The target is a bacterial protein containing a thioesterase domain. The site addressed by the binder, a nanobody, spans several beta strands and neighbouring loops, mixing hydrophobic side chains, charged residues and exposed backbone. Every structure and outcome here comes from computational prediction, with no binding measured.

Target sequence: MNPYEGGKRIAELGSKRINNLLISSSAAYLSDYINMPEAVWFGDNIPPTLVLEMTTSCINQGWNGIVNGGFTAKLIDLVGGTAAAVVADQQFDKMIVLKHSELDYHMAIPINKTILTVAQVESVEAENRAITTLVRVMSTDKTTVYTTGTLFLRIIDFVRLSNENSLRT

Starting nanobody, the initial working design: EVQLVESGGGVVQPGGSLRLSCAASGSISSRNIRAWYRQAPGKQRELVALIYNTGGTQSADSVKGRFTISRVNAKDTVYLQMNSLRPEDTALYYCYMAQFGRLYTNGYWGQGTLVTVSS

Numbering is sequential along each chain, with no antibody scheme. All substitutions are in the nanobody.

The first variant has asparagine in place of Arg31, a CDR1 residue salt-bridged to target Glu122, and arginine in place of Phe100, a CDR3 residue resting on target Pro47, Gln120, Glu122 and Leu134. It is a far poorer predicted binder. Arg100 takes over the salt bridge but leaves Pro47 and approaches target Arg136, suggesting lost packing and charge repulsion.

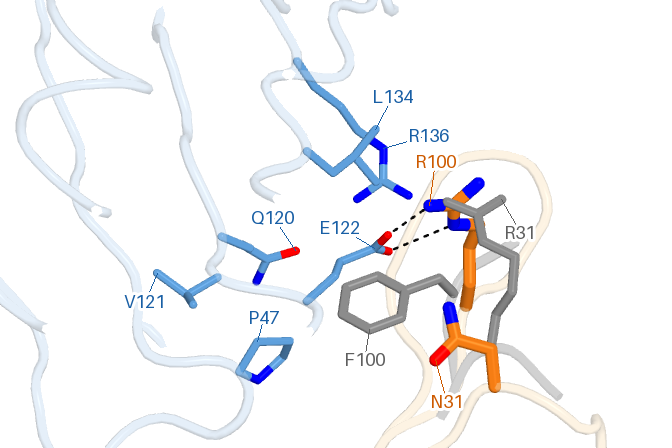
Arginine at 100 and asparagine at 31 (orange) replace the old side chains (gray) near target Pro47, Glu122 and Arg136 (blue). In every panel, a dashed line is a polar contact in that particular model; the text counts only contacts that most of the models share.

Next, CDR3 takes lysine in place of both Leu103 and Thr105. Leu103 contacts target His106 and Val145, its backbone bonding to Arg136; Thr105 touches target Pro47 and hydrogen-bonds to Gln120 and Arg136. The variant greatly underperforms in silico and cannot be placed reliably. Added positive charge near Arg136 may be responsible.

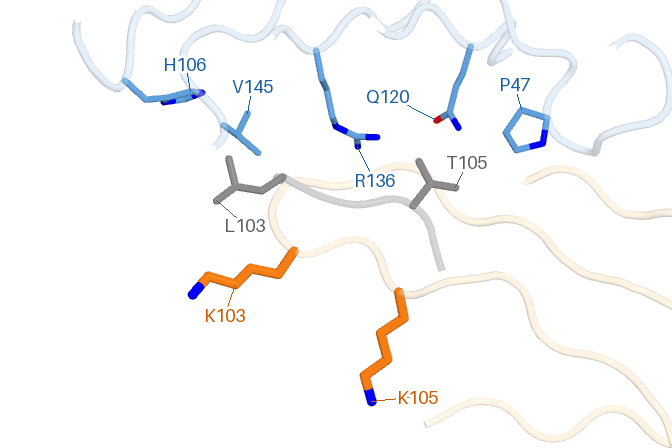
Lysines at 103 and 105 are overlaid on the earlier pose near target His106, Gln120 and Arg136.

At the same contacts, asparagine in place of Leu103 and glutamate in place of Thr105 give a poorer predicted binder. Glu105 forms a salt bridge with target Arg136, but packing against target Pro47, His106 and Val145 is reduced, which probably outweighs the charge pair.

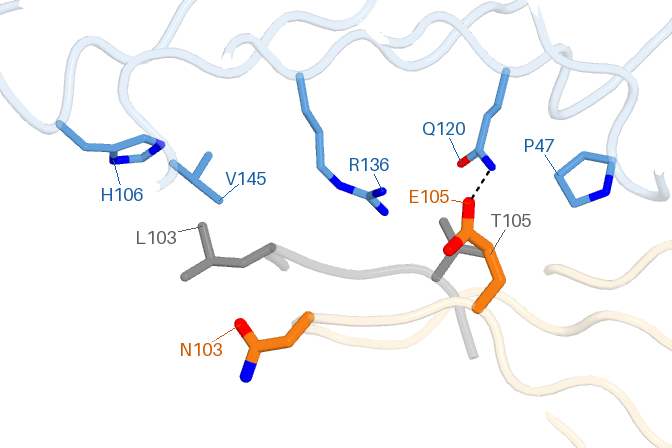
Glutamate at 105 and asparagine at 103 appear with target Gln120, Arg136 and Val145.

Methionine in place of Arg34 in CDR1, with arginine in place of Asn53 and alanine in place of Thr57 in CDR2, changes residues lacking persistent target contacts. Predicted binding is much poorer, with no dependable pose. The contacts do not explain this.

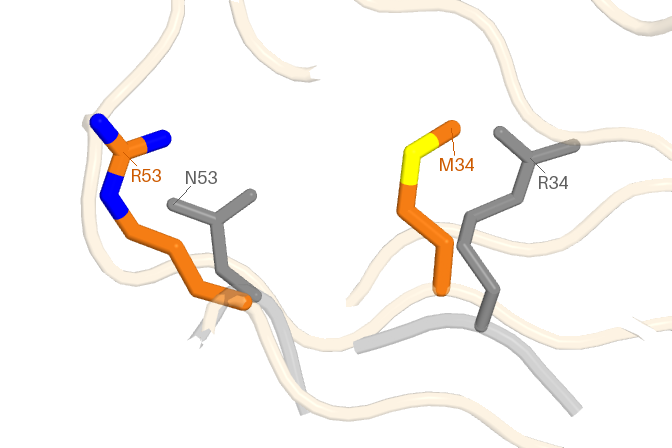
Arginine at 53 and methionine at 34 have no target residue close enough to draw.

Another variant has leucine in place of Tyr52, valine in place of Gly101 and phenylalanine in place of Tyr104. Tyr52, in CDR2, covers target Pro48 and Val121 through Val124. Gly101's backbone bonds to target Arg136, while Tyr104 touches target Val145 and bonds to the backbone of Lys142 and Thr143. The variant underperforms heavily in silico, its placement uncertain. Losing Tyr52's broad ring, glycine's flexibility or Tyr104's hydroxyl could each contribute.

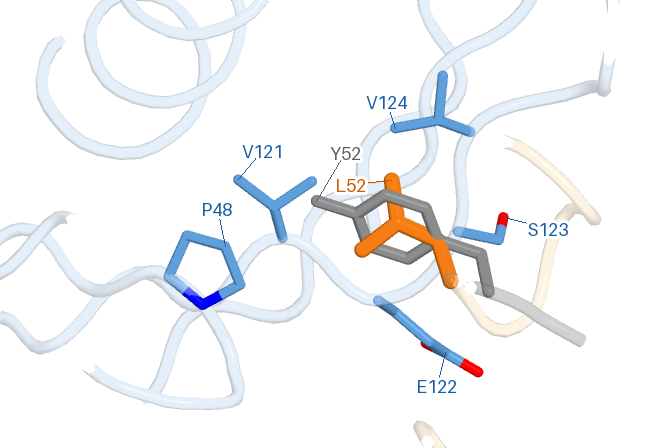
Leucine at 52 is overlaid on the earlier pose beside target Pro48 and Val121 through Val124.

Glutamate goes in place of Gln58, which lacks a stable contact, and threonine in place of Arg102, which grazes target His106, Arg136 and Thr148. The result is a much poorer predicted binder. Glu58 reaches target Gln91, but framework Tyr37 loses its bond to target Asp44, so the cost may be indirect.

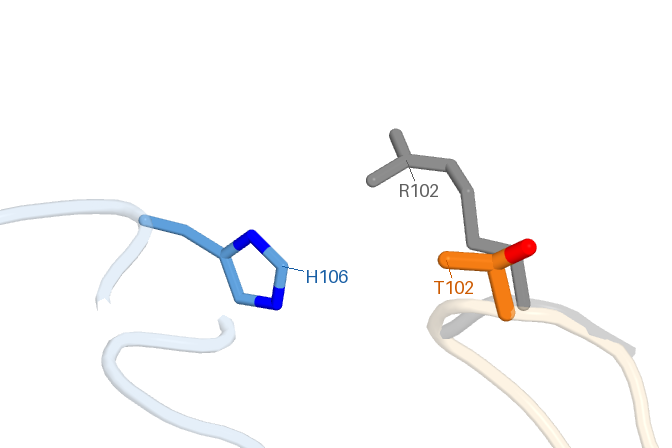
Threonine at 102 appears with target His106.

Serine in place of Thr54 accompanies arginine in place of Gly101 and valine in place of Thr105. Thr54 touches target Ser123 and Glu125 and bonds to Val124's backbone; the other two bond to target Arg136. This variant underperforms in silico. Ser54 keeps its bond, but Arg101 and Val105 make none. Valine resembles threonine without the hydroxyl, so lost polar contacts are a plausible cause.

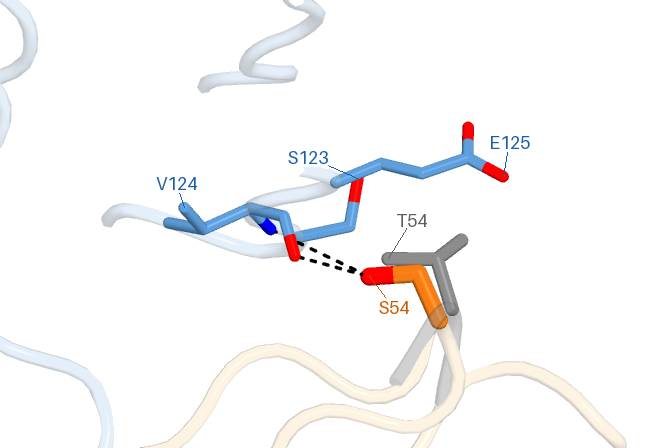
Serine at 54 appears with target Ser123, Val124 and Glu125.

Leucine in place of Ile33, which touches target Ile46, Pro47 and Glu122, is combined with arginine in place of the strand-covering Tyr52 and isoleucine in place of Leu103, beside target Val145. Predicted binding is far poorer, and the pose is unresolved. Reshaping these packing residues together may spoil the fit.

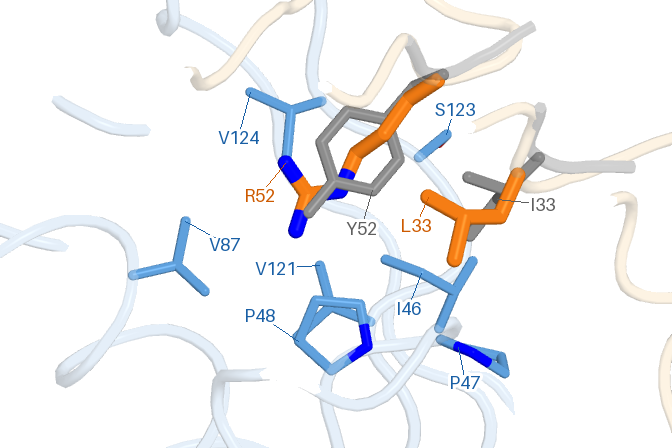
Arginine at 52 and leucine at 33 are overlaid on the earlier pose near target Ile46, Pro48 and Val121.

Valine in place of Gly55, which has no lasting contact, comes with threonine in place of Phe100, the ring against target Pro47 and Leu134. The pair strongly underperforms in silico, without a reliable placement. Threonine may underfill the space, and valine may strain CDR2.

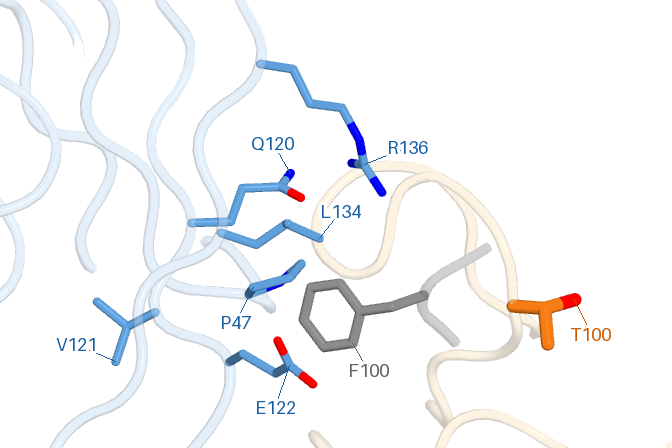
Threonine at 100 is overlaid on the earlier pose near target Pro47 and Leu134.

Serine in place of Leu103 and methionine in place of Tyr104 alter both neighbours of target Val145. This is a far poorer predicted binder, with no trustworthy pose. Serine offers little hydrophobic surface and methionine lacks a hydroxyl; either could matter.

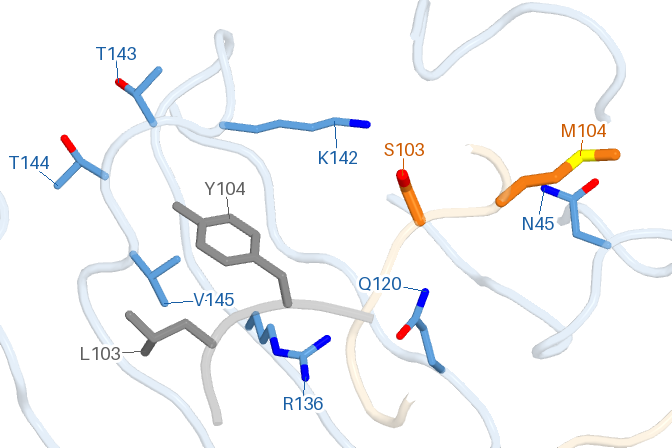
Methionine at 104 and serine at 103 are overlaid on the earlier pose near target Lys142 through Val145.

Isoleucine in place of Leu103 and asparagine in place of Thr105 modestly change the residues touching target Val145 and Pro47, respectively. The variant underperforms by a wide margin in silico. Both positions keep their hydrogen bonds but lose their packing, suggesting that bonds alone are insufficient.

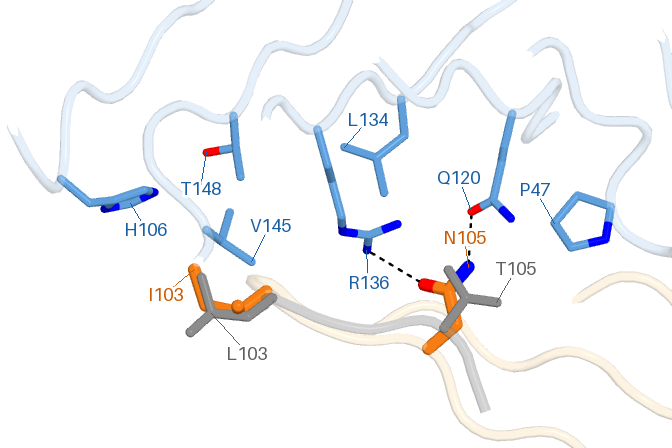
Isoleucine at 103 and asparagine at 105 appear with target Pro47, Gln120, Arg136 and Val145.

Serine in place of Asn53, which has no regular target partner, accompanies phenylalanine in place of Leu103, against target His106 and Val145. The variant outperforms in silico and becomes the working design. Ser53 brushes target Ser123, and Phe103 retains leucine's contacts, although a few lapse elsewhere. The ring may fill this patch better, but neither substitution is isolated.

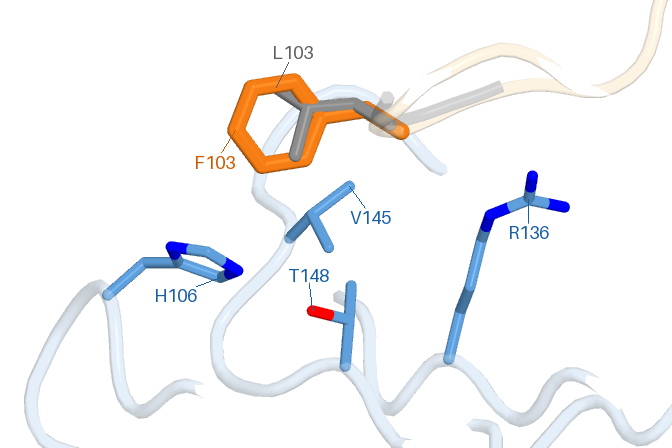
Phenylalanine at 103 appears with target His106, Arg136, Val145 and Thr148.

The next variant has tyrosine in place of Leu50, which touches target Ile46, threonine in place of Tyr52, along target Val121 through Val124, and glutamine in place of Tyr104, which contacts target Arg136, Lys142 and Val145. It is a poorer predicted binder. Tyr50 keeps Ile46, Gln104 keeps only Arg136, and Thr52 reaches only target Ser123. Nearby Thr54 also loses contacts, suggesting that CDR2 sits less snugly.

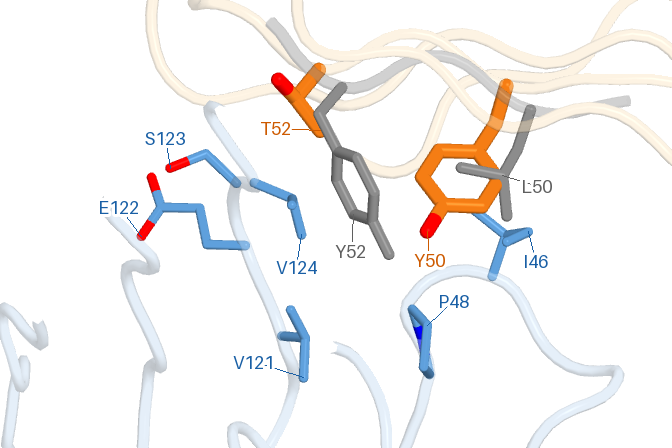
Threonine at 52 and tyrosine at 50 appear with target Ile46, Pro48 and Ser123.

Tyrosine in place of Leu50 and glutamine in place of Tyr104 recur at those contacts, now with lysine in place of Gly107, which has no consistent partner. This better predicted binder becomes the working design. Tyr50 spans target Ile46 and Pro48, Gln104 keeps a backbone bond to target Arg136, and Lys107 skims Ile46. Retaining Tyr52 plausibly explains the reversal, though Lys107 may contribute.

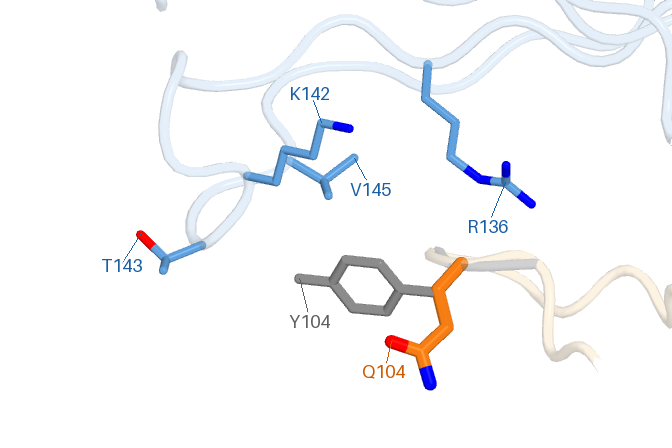
Glutamine at 104 appears with target Arg136, Lys142 and Val145.

Isoleucine in place of Phe100 and serine in place of Phe103 exchange the rings lying on target Leu134 and Val145, respectively. The variant underperforms in silico. Ile100 keeps its packing except on target Gln120, while Ser103 hardly reaches the target. Reduced hydrophobic coverage is the likely cost.

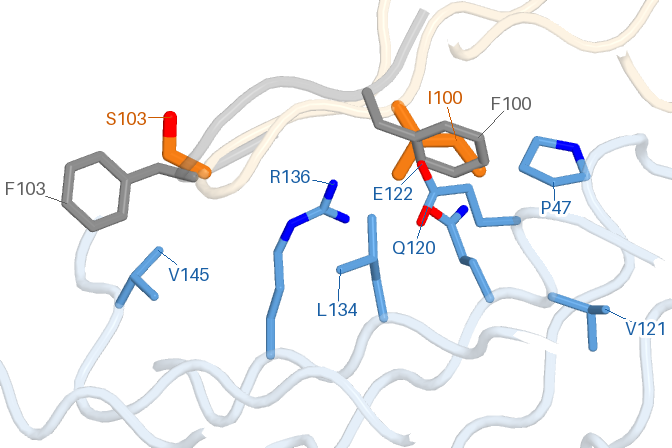
Isoleucine at 100 and serine at 103 appear with target Gln120, Leu134 and Val145.

Arginine in place of the strand-covering Tyr52 is paired with serine in place of Thr105, the partner of target Pro47, Gln120 and Arg136. A far poorer predicted binder results, its orientation unsettled. Arginine probably mimics the ring poorly, and serine lacks threonine's methyl group for packing.

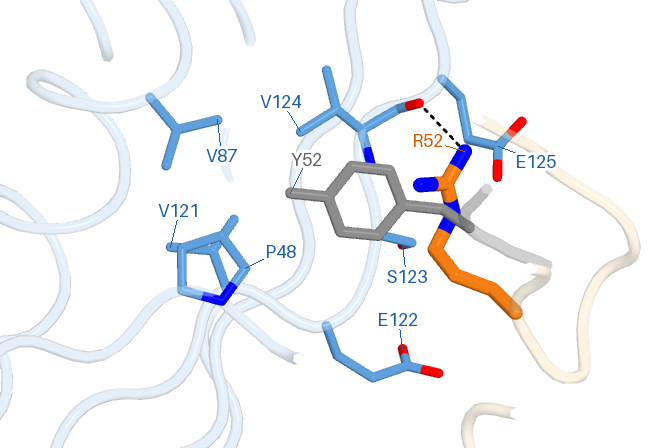
Arginine at 52 is overlaid on the earlier pose near target Pro48 and Val121 through Glu125.

Tryptophan goes in place of those same residues, Tyr52 and Thr105, with lysine in place of Thr54, which bonds to target Val124. The variant sharply underperforms in silico. Trp52 still covers the strand, and Lys54 trades its backbone bond for a salt bridge to target Glu125. Trp105 loses the bond to target Arg136, while the binder's Tyr50 and Phe100 lose some packing, perhaps through crowding.

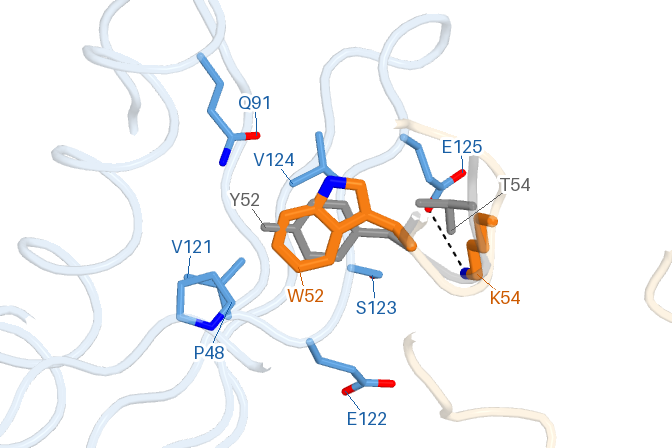
Tryptophan at 52 and lysine at 54 appear with target Pro48 and Val121 through Glu125.

Aspartate in place of Gly56 and glutamate in place of Gly101 add acidic side chains where the binder's backbone bonds to target Val124 and Arg136, respectively. The variant outperforms in silico and is kept. Asp56 lies against target Val124 and Glu125 and bonds to Ala126's backbone, while the binder's Gln58 gains a bond to target Gln91. Glu101 retains its backbone bond. Broader CDR2 contact or negative charge near Arg136 could explain the gain.

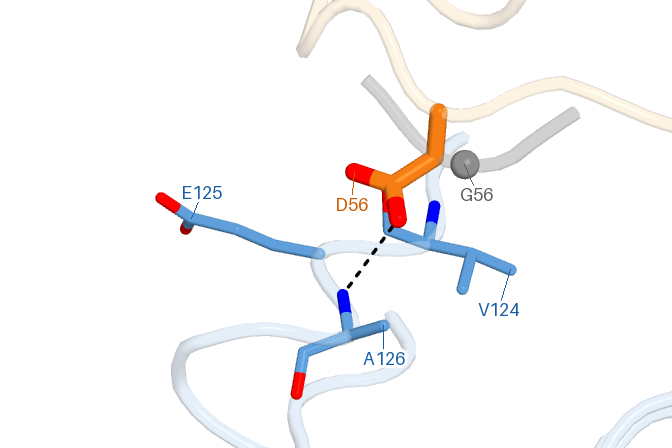
Aspartate at 56 appears with target Val124, Glu125 and Ala126.

This design is the best overall, a far better predicted binder than the start, with a confidently modelled interface. It carries Tyr50, Ser53, Asp56, Glu101, Phe103, Gln104 and Lys107.

Final sequence: EVQLVESGGGVVQPGGSLRLSCAASGSISSRNIRAWYRQAPGKQRELVAYIYSTGDTQSADSVKGRFTISRVNAKDTVYLQMNSLRPEDTALYYCYMAQFERFQTNKYWGQGTLVTVSS

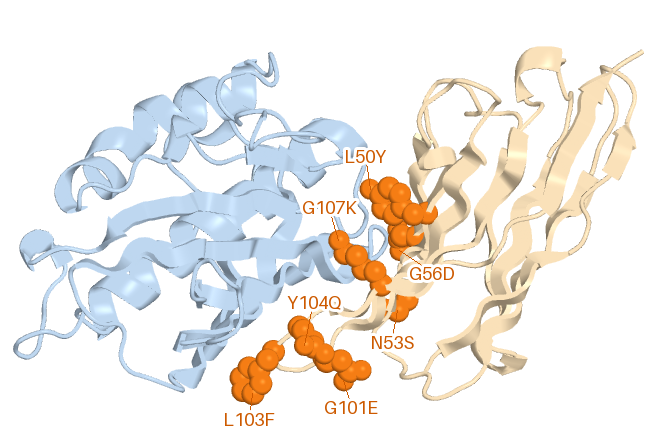
The final complex shows the target in pale blue and the nanobody in pale orange, with changed side chains as orange spheres.

The predictions favor aromatic packing surrounded by hydrogen bonds, although substitutions always come in groups, so individual roles are inferred. The binder's Tyr50 covers target Ile46 and Pro48, Tyr52 follows target Val121 through Val124, Phe100 spans target Pro47 and Leu134, and Phe103 meets target His106 and Val145. Small, polar Thr105 both touches target Pro47 and bonds to Gln120 and Arg136. Around these, Thr54, Asp56, Tyr37 and Tyr96 bond to target backbone, Arg31 pairs with target Glu122, and the CDR3 backbone holds target Arg136.

The predictions disfavor replacing Tyr52, Phe100 or Thr105, putting polar or beta-branched residues at 103, and adding positive charge near target Arg136. A new salt bridge is not expected to repay lost packing.